# Reading the interface of a shikimate kinase minibinder

Our target is shikimate kinase from Bacteroidota: MTASETHSKVPDVAAGRIFLIGFMGTGKSHWGKIWAARHHYEFIDLDDAVEQDEQRSVTEIFESRGEDYFRQKEAIMLRSLLKHEHVIVACGGGTACFFDNIIWMKNNGTVICLDAPPATILHNILTQENKRPLVKNLNEAELLFFIEQKLAERQPFYTQAHRTLQAQSLDALSLDTFIS

Our starting design is a 76-residue minibinder: MSRRSRRRRNRRMRRAFKRLIRAMMKNLAEFEKDNDDGRDYRALLRILKRYSKNGDERHLSKAVDIFWDFLGRQLK

Computed backbone of the complex, before any changes:
Amino acid sequence: MTASETHSKVPDVAAGRIFLIGFMGTGKSHWGKIWAARHHYEFIDLDDAVEQDEQRSVTEIFESRGEDYFRQKEAIMLRSLLKHEHVIVACGGGTACFFDNIIWMKNNGTVICLDAPPATILHNILTQENKRPLVKNLNEAELLFFIEQKLAERQPFYTQAHRTLQAQSLDALSLDTFIS
Amino acid sequence: MSRRSRRRRNRRMRRAFKRLIRAMMKNLAEFEKDNDDGRDYRALLRILKRYSKNGDERHLSKAVDIFWDFLGRQLK
């Protein structure tokens, strides 16, 4: 057990794993891919990993087996990532809120929450060009209300992250201080 | 938060969610040409209708979770 620390304790650096949490629309997959490329890390989207393992979409899993089944598979898939030494994981918006997932992630890597104001999240949702049919005809004030309520519900989990970064201030260099 | 404030919030949430489902049904025509996306969207609608049927706070909260998680997967 050799620590490379000098004068202060650094979180357990034996795990080169970065877990990105936060609400949808904060750029977890977008920035996760950019940072992984910059740091020569693997990039894994947790929902994609579950879909590959189940050979069906998350929506199909929810419909056929229910949310509890999906959350169990999500937790199992998350823990299977121990086999990766240098990885950036984009978690789903709800991943950190179930079971002891947030505790597990903090014990096995660095948890970074990407945060944005509800209005910014709404803007990002409404401006996604290729997915406009998903949000067409939806009432913006009601969407904002849903974002505010769900964010408030999830904040007790998101605030347990090691660090929180503001989505509007992100760039390619944002993880340089966390990856060494 | 008072019980009265919580009941008012839940009533607003329920009404807003019903309007969300109605708007999603209107958007369904945008997915008739895309087999996989249209299938997922229809499955989502079935799930949301099922959870909202009882109208209690717990089922609505789960329906909202499912909706946001779906959007997150589609908009990444």

The binder lays three helices across the site. Helix 1 runs from the target's Phe145 and Phe146 to its Pro133–Leu138 stretch. Helix 2 meets the target's Phe62 and Glu63. Helix 3 passes the target's Lys150 and Arg154, then a nonpolar patch around its Phe23, Met24 and Ile125.

Every structure and outcome here is computed, with no experiment behind it. Each trial mutates the best design so far, which we call the incumbent.

## Helix 1 and its neighbors

We begin with asparagine 27 to phenylalanine and phenylalanine 31 to tryptophan: a far worse binder, by prediction. In helix 1, Asn27 hydrogen-bonds to the target's Asn137 and the backbone of its Pro133 and Lys136, whereas phenylalanine only rests against Pro133 and Leu134. In the following loop, Trp31 loses the old ring's packing on that same pair. Either loss could be responsible.

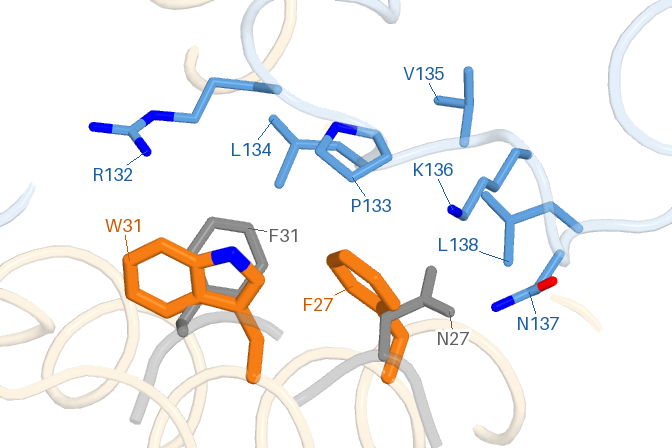
Asparagine 27 to phenylalanine and phenylalanine 31 to tryptophan, with old side chains gray, new ones orange and target residues Arg132 to Leu138 blue. Here and below, any dashes link polar atoms that lie close in one sampled model; only those that persist from model to model count as bonds in the text.

Honestly, the glutamate 30 to alanine mutant looks like a wash in the model. Helix 1 gives up a salt bridge to the target's Lys136 and most of its contact with Pro133, so both seem dispensable. We keep the incumbent.

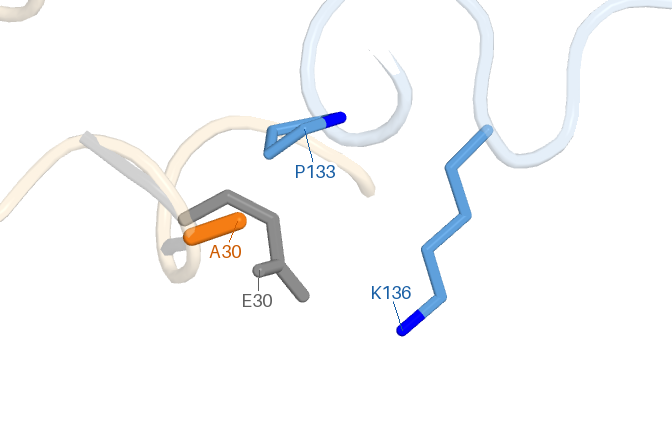
Glutamate 30 to alanine, beside the target's Pro133 and Lys136.

Here we examine alanine 16 to leucine. Predicted binding is essentially unaffected, so alanine stays. The larger side chain keeps the target's Glu142 and trades Phe146 for Phe145, while the binder's Arg9 and Arg12 lose contacts. Helix 1 apparently accommodates the bulk without profiting.

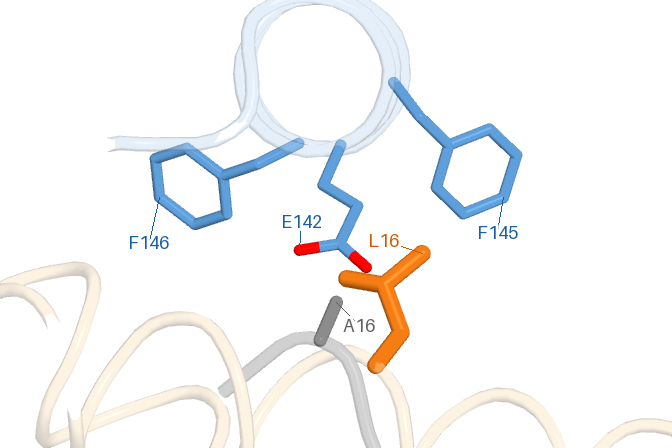
Alanine 16 to leucine, with the target's Glu142, Phe145 and Phe146.

With methionine 13 to glutamate and leucine 71 to arginine, modelled engagement of the target wanes. In helix 1, Met13 lies against the target's Phe145, Phe146 and Gln149, and glutamate keeps only Phe145. In helix 3, a barely engaged leucine becomes an arginine bridging to the target's Asp45, Asp48 and Glu51. The whole binder shifts, and the new salt bridges apparently fail to repay what is lost.

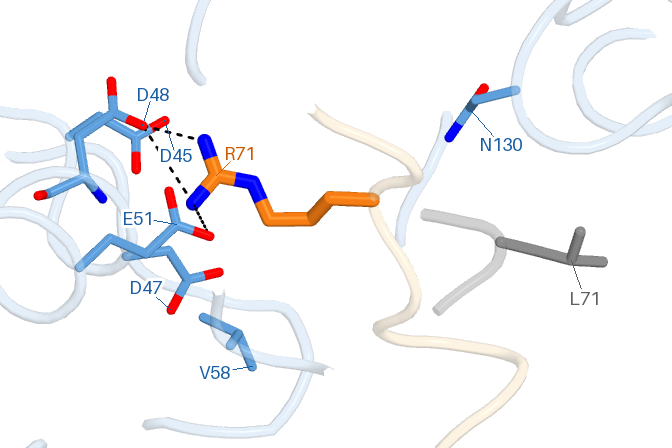
Leucine 71 to arginine near the target's Asp45, Asp48 and Glu51, with the old binder laid onto the new pose.

Next, asparagine 27 to tryptophan with glycine 72 to tryptophan: the prediction is a much poorer binder. Trp72, in helix 3, adds packing on the target's Met24, Gly25 and Gln128, but position 27 again exchanges hydrogen bonds for contact with the target's Pro133 and Leu134. Both aromatic replacements point to a need for those bonds, though neither is tested alone.

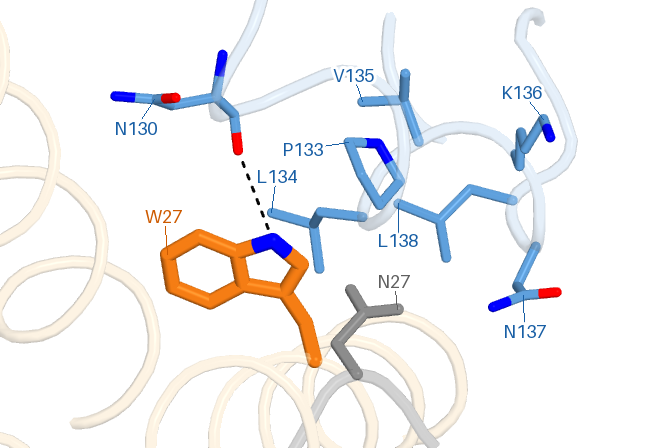
Asparagine 27 to tryptophan, along the target's Pro133 to Leu138.

## Nonpolar contacts along the binder

Honestly, the phenylalanine 31 to leucine and leucine 75 to methionine mutant looks like an improvement in the model. Leu31 keeps the target's Leu134 and releases Pro133. Met75, at the end of helix 3, retains leucine's partners and adds the target's Met24 and a backbone hydrogen bond with Gln128. The binder's Asn27 also moves its backbone bonds to the target's Leu134 and Asn137. Flexible methionine may fit better, but we cannot divide the credit. Both mutations enter the incumbent.

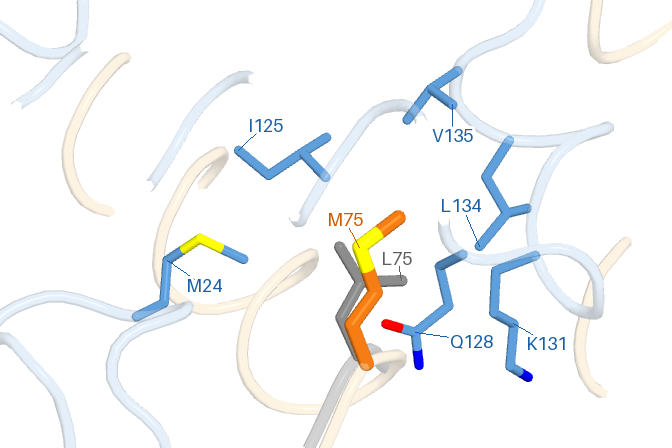
Leucine 75 to methionine, among the target's Met24, Ile125, Gln128 and Lys131.

Here we take leucine 44 to serine. Computed binding hardly changes, and leucine stays. Either side chain only grazes the target's Thr59, so this helix 2 position probably has little to lose.

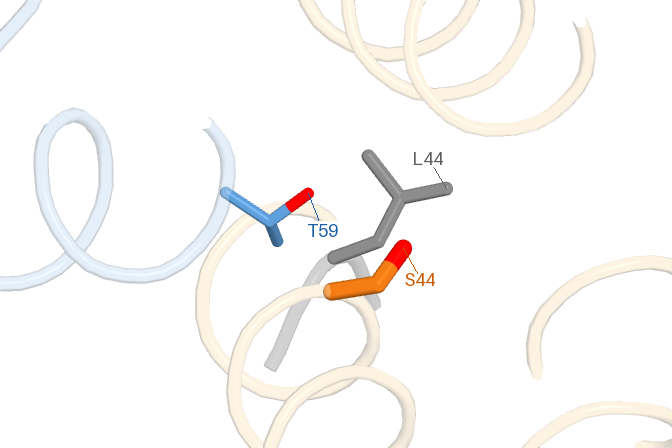
Leucine 44 to serine, near the target's Thr59.

With tryptophan 68 to leucine, predicted engagement intensifies. This helix 3 residue keeps the target's Phe23, Phe146, Ile147 and Lys150 while releasing Met24 and Ile125, and the binder's Leu71 now reaches Ile125. Perhaps the smaller nonpolar side chain lets the helix settle more comfortably. Leu68 joins the incumbent.

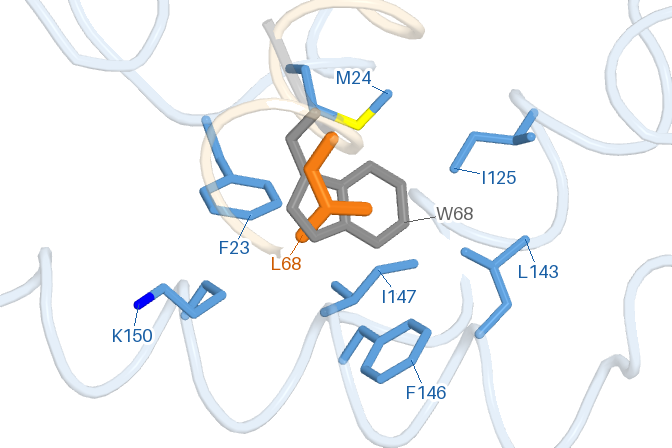
Tryptophan 68 to leucine, among the target's Phe23, Phe146, Ile147 and Lys150.

Now alanine 16 to valine with valine 64 to glutamine: probably a worse binder, says the model. Val16 keeps alanine's partners. Gln64, in helix 3, still lies against the target's Phe146 and Lys150 and adds a hydrogen bond to the Phe146 backbone. Since position 16 tolerates leucine, I suspect the cost of putting a polar amide in a nonpolar contact.

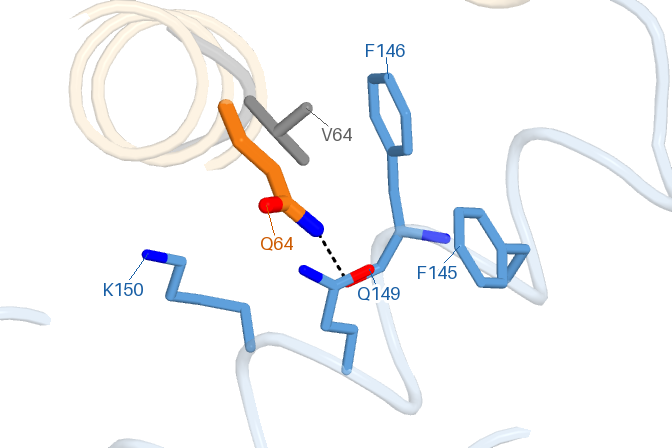
Valine 64 to glutamine, beside the target's Phe146 and Lys150.

## Charged and polar flanks

Honestly, the arginine 19 to isoleucine and glutamine 74 to aspartate mutant looks like a step backward in predicted binding. Helix 1 loses its salt bridge to the target's Glu142. In helix 3, the shorter aspartate gives up glutamine's packing on the target's Lys131 and Leu134. Both changes may matter.

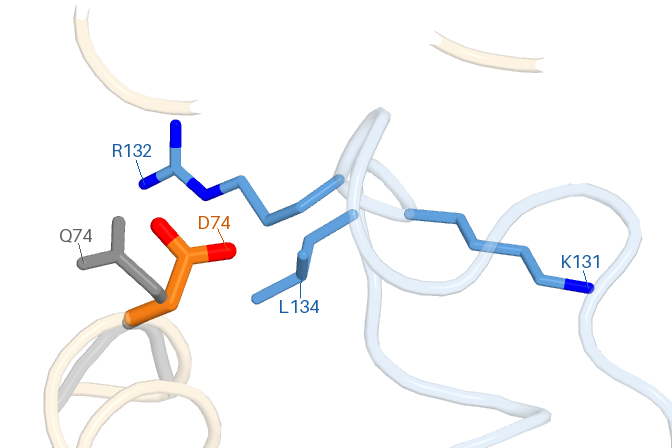
Glutamine 74 to aspartate, with the target's Lys131, Arg132 and Leu134.

Here we examine alanine 16 to methionine with glutamine 74 to glutamate. Modelled binding is diminished. Met16 adds the target's Phe145, but the binder's Arg9 and Arg19 lose packing. Glu74 holds the target's Lys131 and loses Leu134. Both acidic replacements at 74 loosen that contact, a possible cause, although each comes with a second mutation.

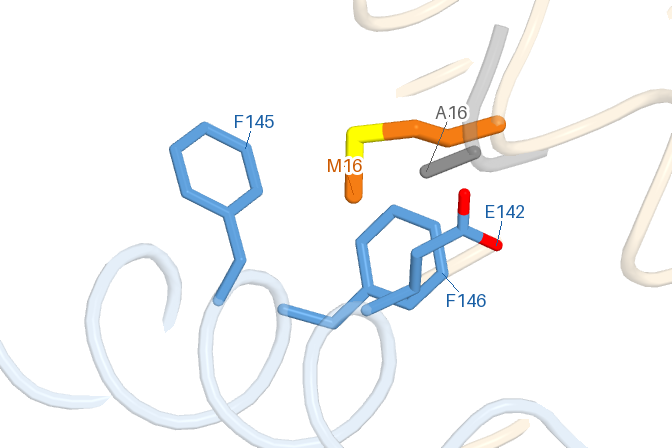
Alanine 16 to methionine, with the target's Glu142, Phe145 and Phe146.

With arginine 46 to histidine, computed engagement persists about unchanged. A hydrogen bond replaces helix 2's salt bridge to the target's Glu63, suggesting that a polar partner suffices. The incumbent stands.

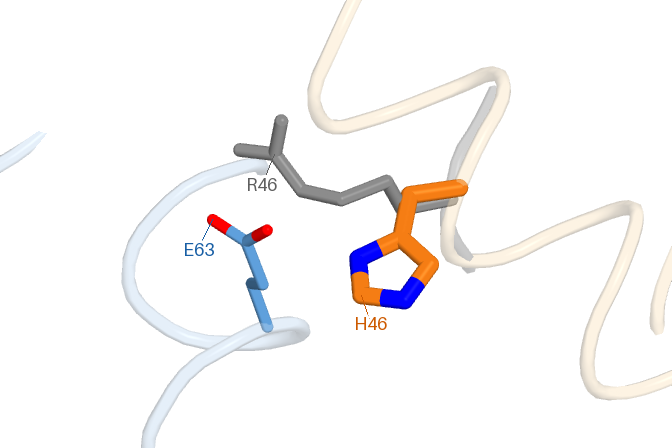
Arginine 46 to histidine, beside the target's Glu63.

Then arginine 9 to glycine with arginine 73 to isoleucine: a weaker binder, by prediction. Ile73 preserves helix 3's packing on the target's Asp47 and Val58. Gly9 abandons the target's Phe145 and Gln149, and its helix 1 neighbors lose contacts too. Glycine tends to destabilize helices, which makes it the likelier cause.

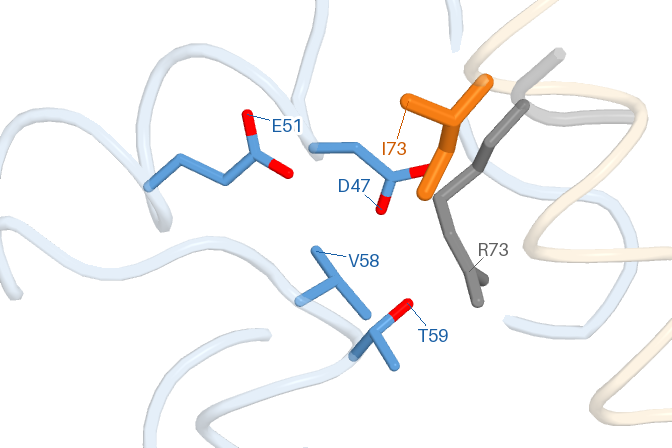
Arginine 73 to isoleucine, near the target's Asp47 and Val58.

## The faces of helices 2 and 3

Honestly, the valine 64 to isoleucine mutant looks like a draw in the model. Both branched, nonpolar side chains sit against the target's Phe146 and Lys150, and the extra carbon seems to add little. Valine stays.

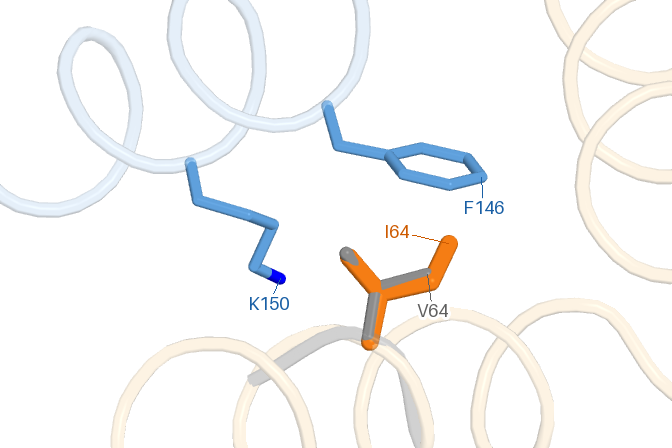
Valine 64 to isoleucine, beside the target's Phe146 and Lys150.

Here we consider tyrosine 51 to isoleucine with aspartate 69 to glycine. Predicted binding is about the same, and neither is kept. Tyr51, in helix 2, has only a glancing contact with the target's Glu67 to lose. Helix 3, however, surrenders salt bridges to the target's Arg71 and Arg154. The contacts don't explain why that costs so little.

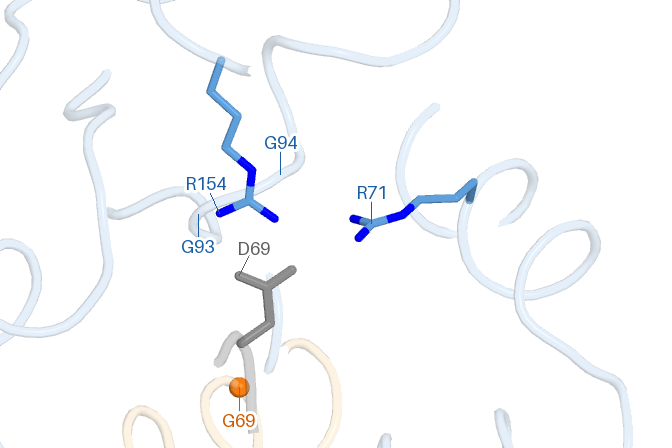
Aspartate 69 to glycine, with the target's Arg71 and Arg154.

With phenylalanine 17 to lysine and methionine 75 to asparagine, modelled engagement weakens. In helix 1, Lys17 makes fuller contact with the target's Phe146 and hydrogen-bonds to Gln149. Asn75 bonds to the target's Gln128 but loses methionine's packing on Gly25, Asn124 and Ile125. Lost nonpolar reach could be the reason, as could the new charge at 17.

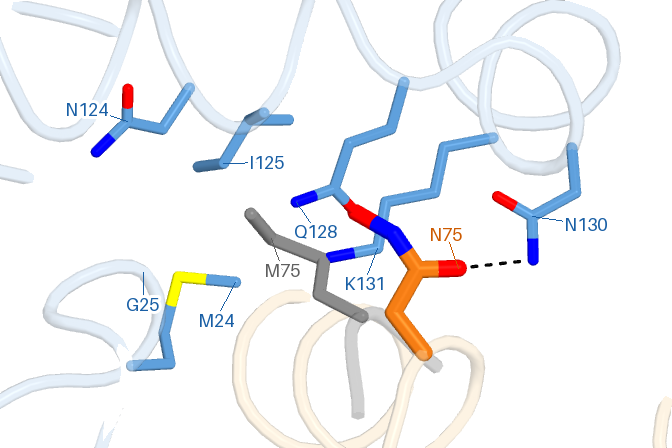
Methionine 75 to asparagine, among the target's Gly25, Asn124, Ile125 and Gln128.

Now lysine 26 to arginine with isoleucine 47 to serine: expected to be a far worse binder. Arg26 drops helix 1's lysine contact with the target's Asn137. In helix 2, Ile47 covers the target's Thr59, Phe62 and Glu63, whereas serine merely brushes Glu63. Losing that nonpolar anchor seems the larger injury, though the pair doesn't isolate it.

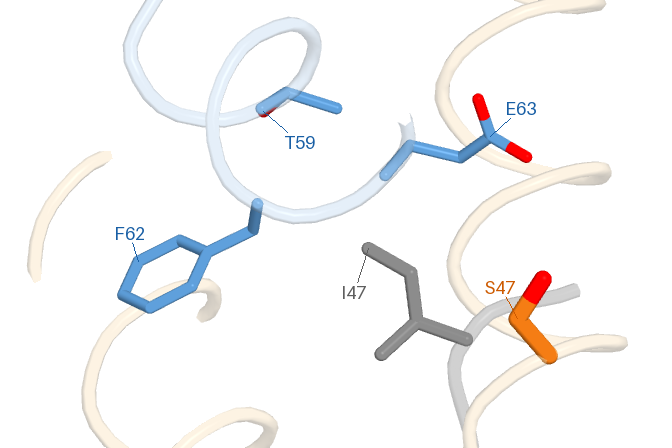
Isoleucine 47 to serine, with the target's Thr59, Phe62 and Glu63.

Honestly, the phenylalanine 70 to leucine mutant looks like a wash by prediction. Leucine settles against the target's Thr59 and Phe62, where the ring makes little contact, but its helix 3 neighbors Leu71 and Gln74 lose packing. The changes may cancel, and the incumbent stays.

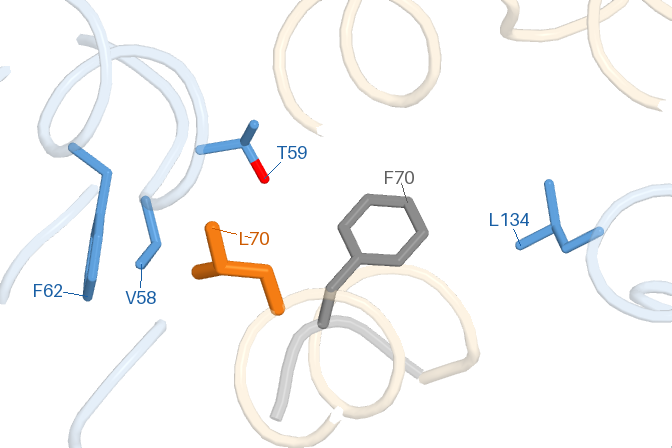
Phenylalanine 70 to leucine, near the target's Thr59, Phe62 and Leu134.

## The whole interface

The best design carries phenylalanine 31 to leucine, tryptophan 68 to leucine and leucine 75 to methionine: MSRRSRRRRNRRMRRAFKRLIRAMMKNLAELEKDNDDGRDYRALLRILKRYSKNGDERHLSKAVDIFLDFLGRQMK

Its interface is modelled with confidence, and it is predicted to bind far better than the start.

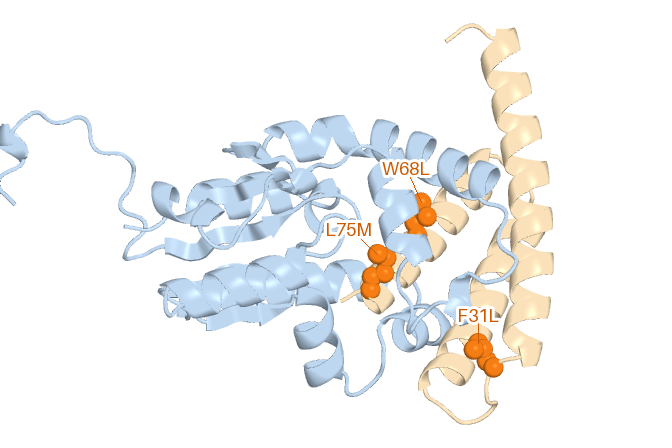
The final complex, with the target pale blue, the binder pale orange and side chains that differ from the start as orange spheres.

So what does this target want? The predictions favor moderately sized nonpolar side chains on helix 3: leucine over tryptophan at 68, and valine or isoleucine at 64, both against the target's Phe146 and Lys150. They also favor Met75, reaching the target's Ile125, together with Leu31 on its Leu134.

On the evidence of paired mutations, they favor keeping the binder's Ile47 on the target's Phe62, and its Arg9 and Met13 around the target's Phe145. The same goes for the hydrogen bonds of the binder's Asn27, the salt bridge of its Arg19 and the neutral side chain of its Gln74. Binder positions 16, 30, 44, 46, 51, 69 and 70 each tolerate at least one replacement.

The disfavored designs put aromatic rings at 27, acids at 74, glycine at 9, or polar side chains at 13, 47, 64 or 75. Several of them gain a hydrogen bond or salt bridge, so the predictions favor protecting the existing fit over simply adding polar contacts.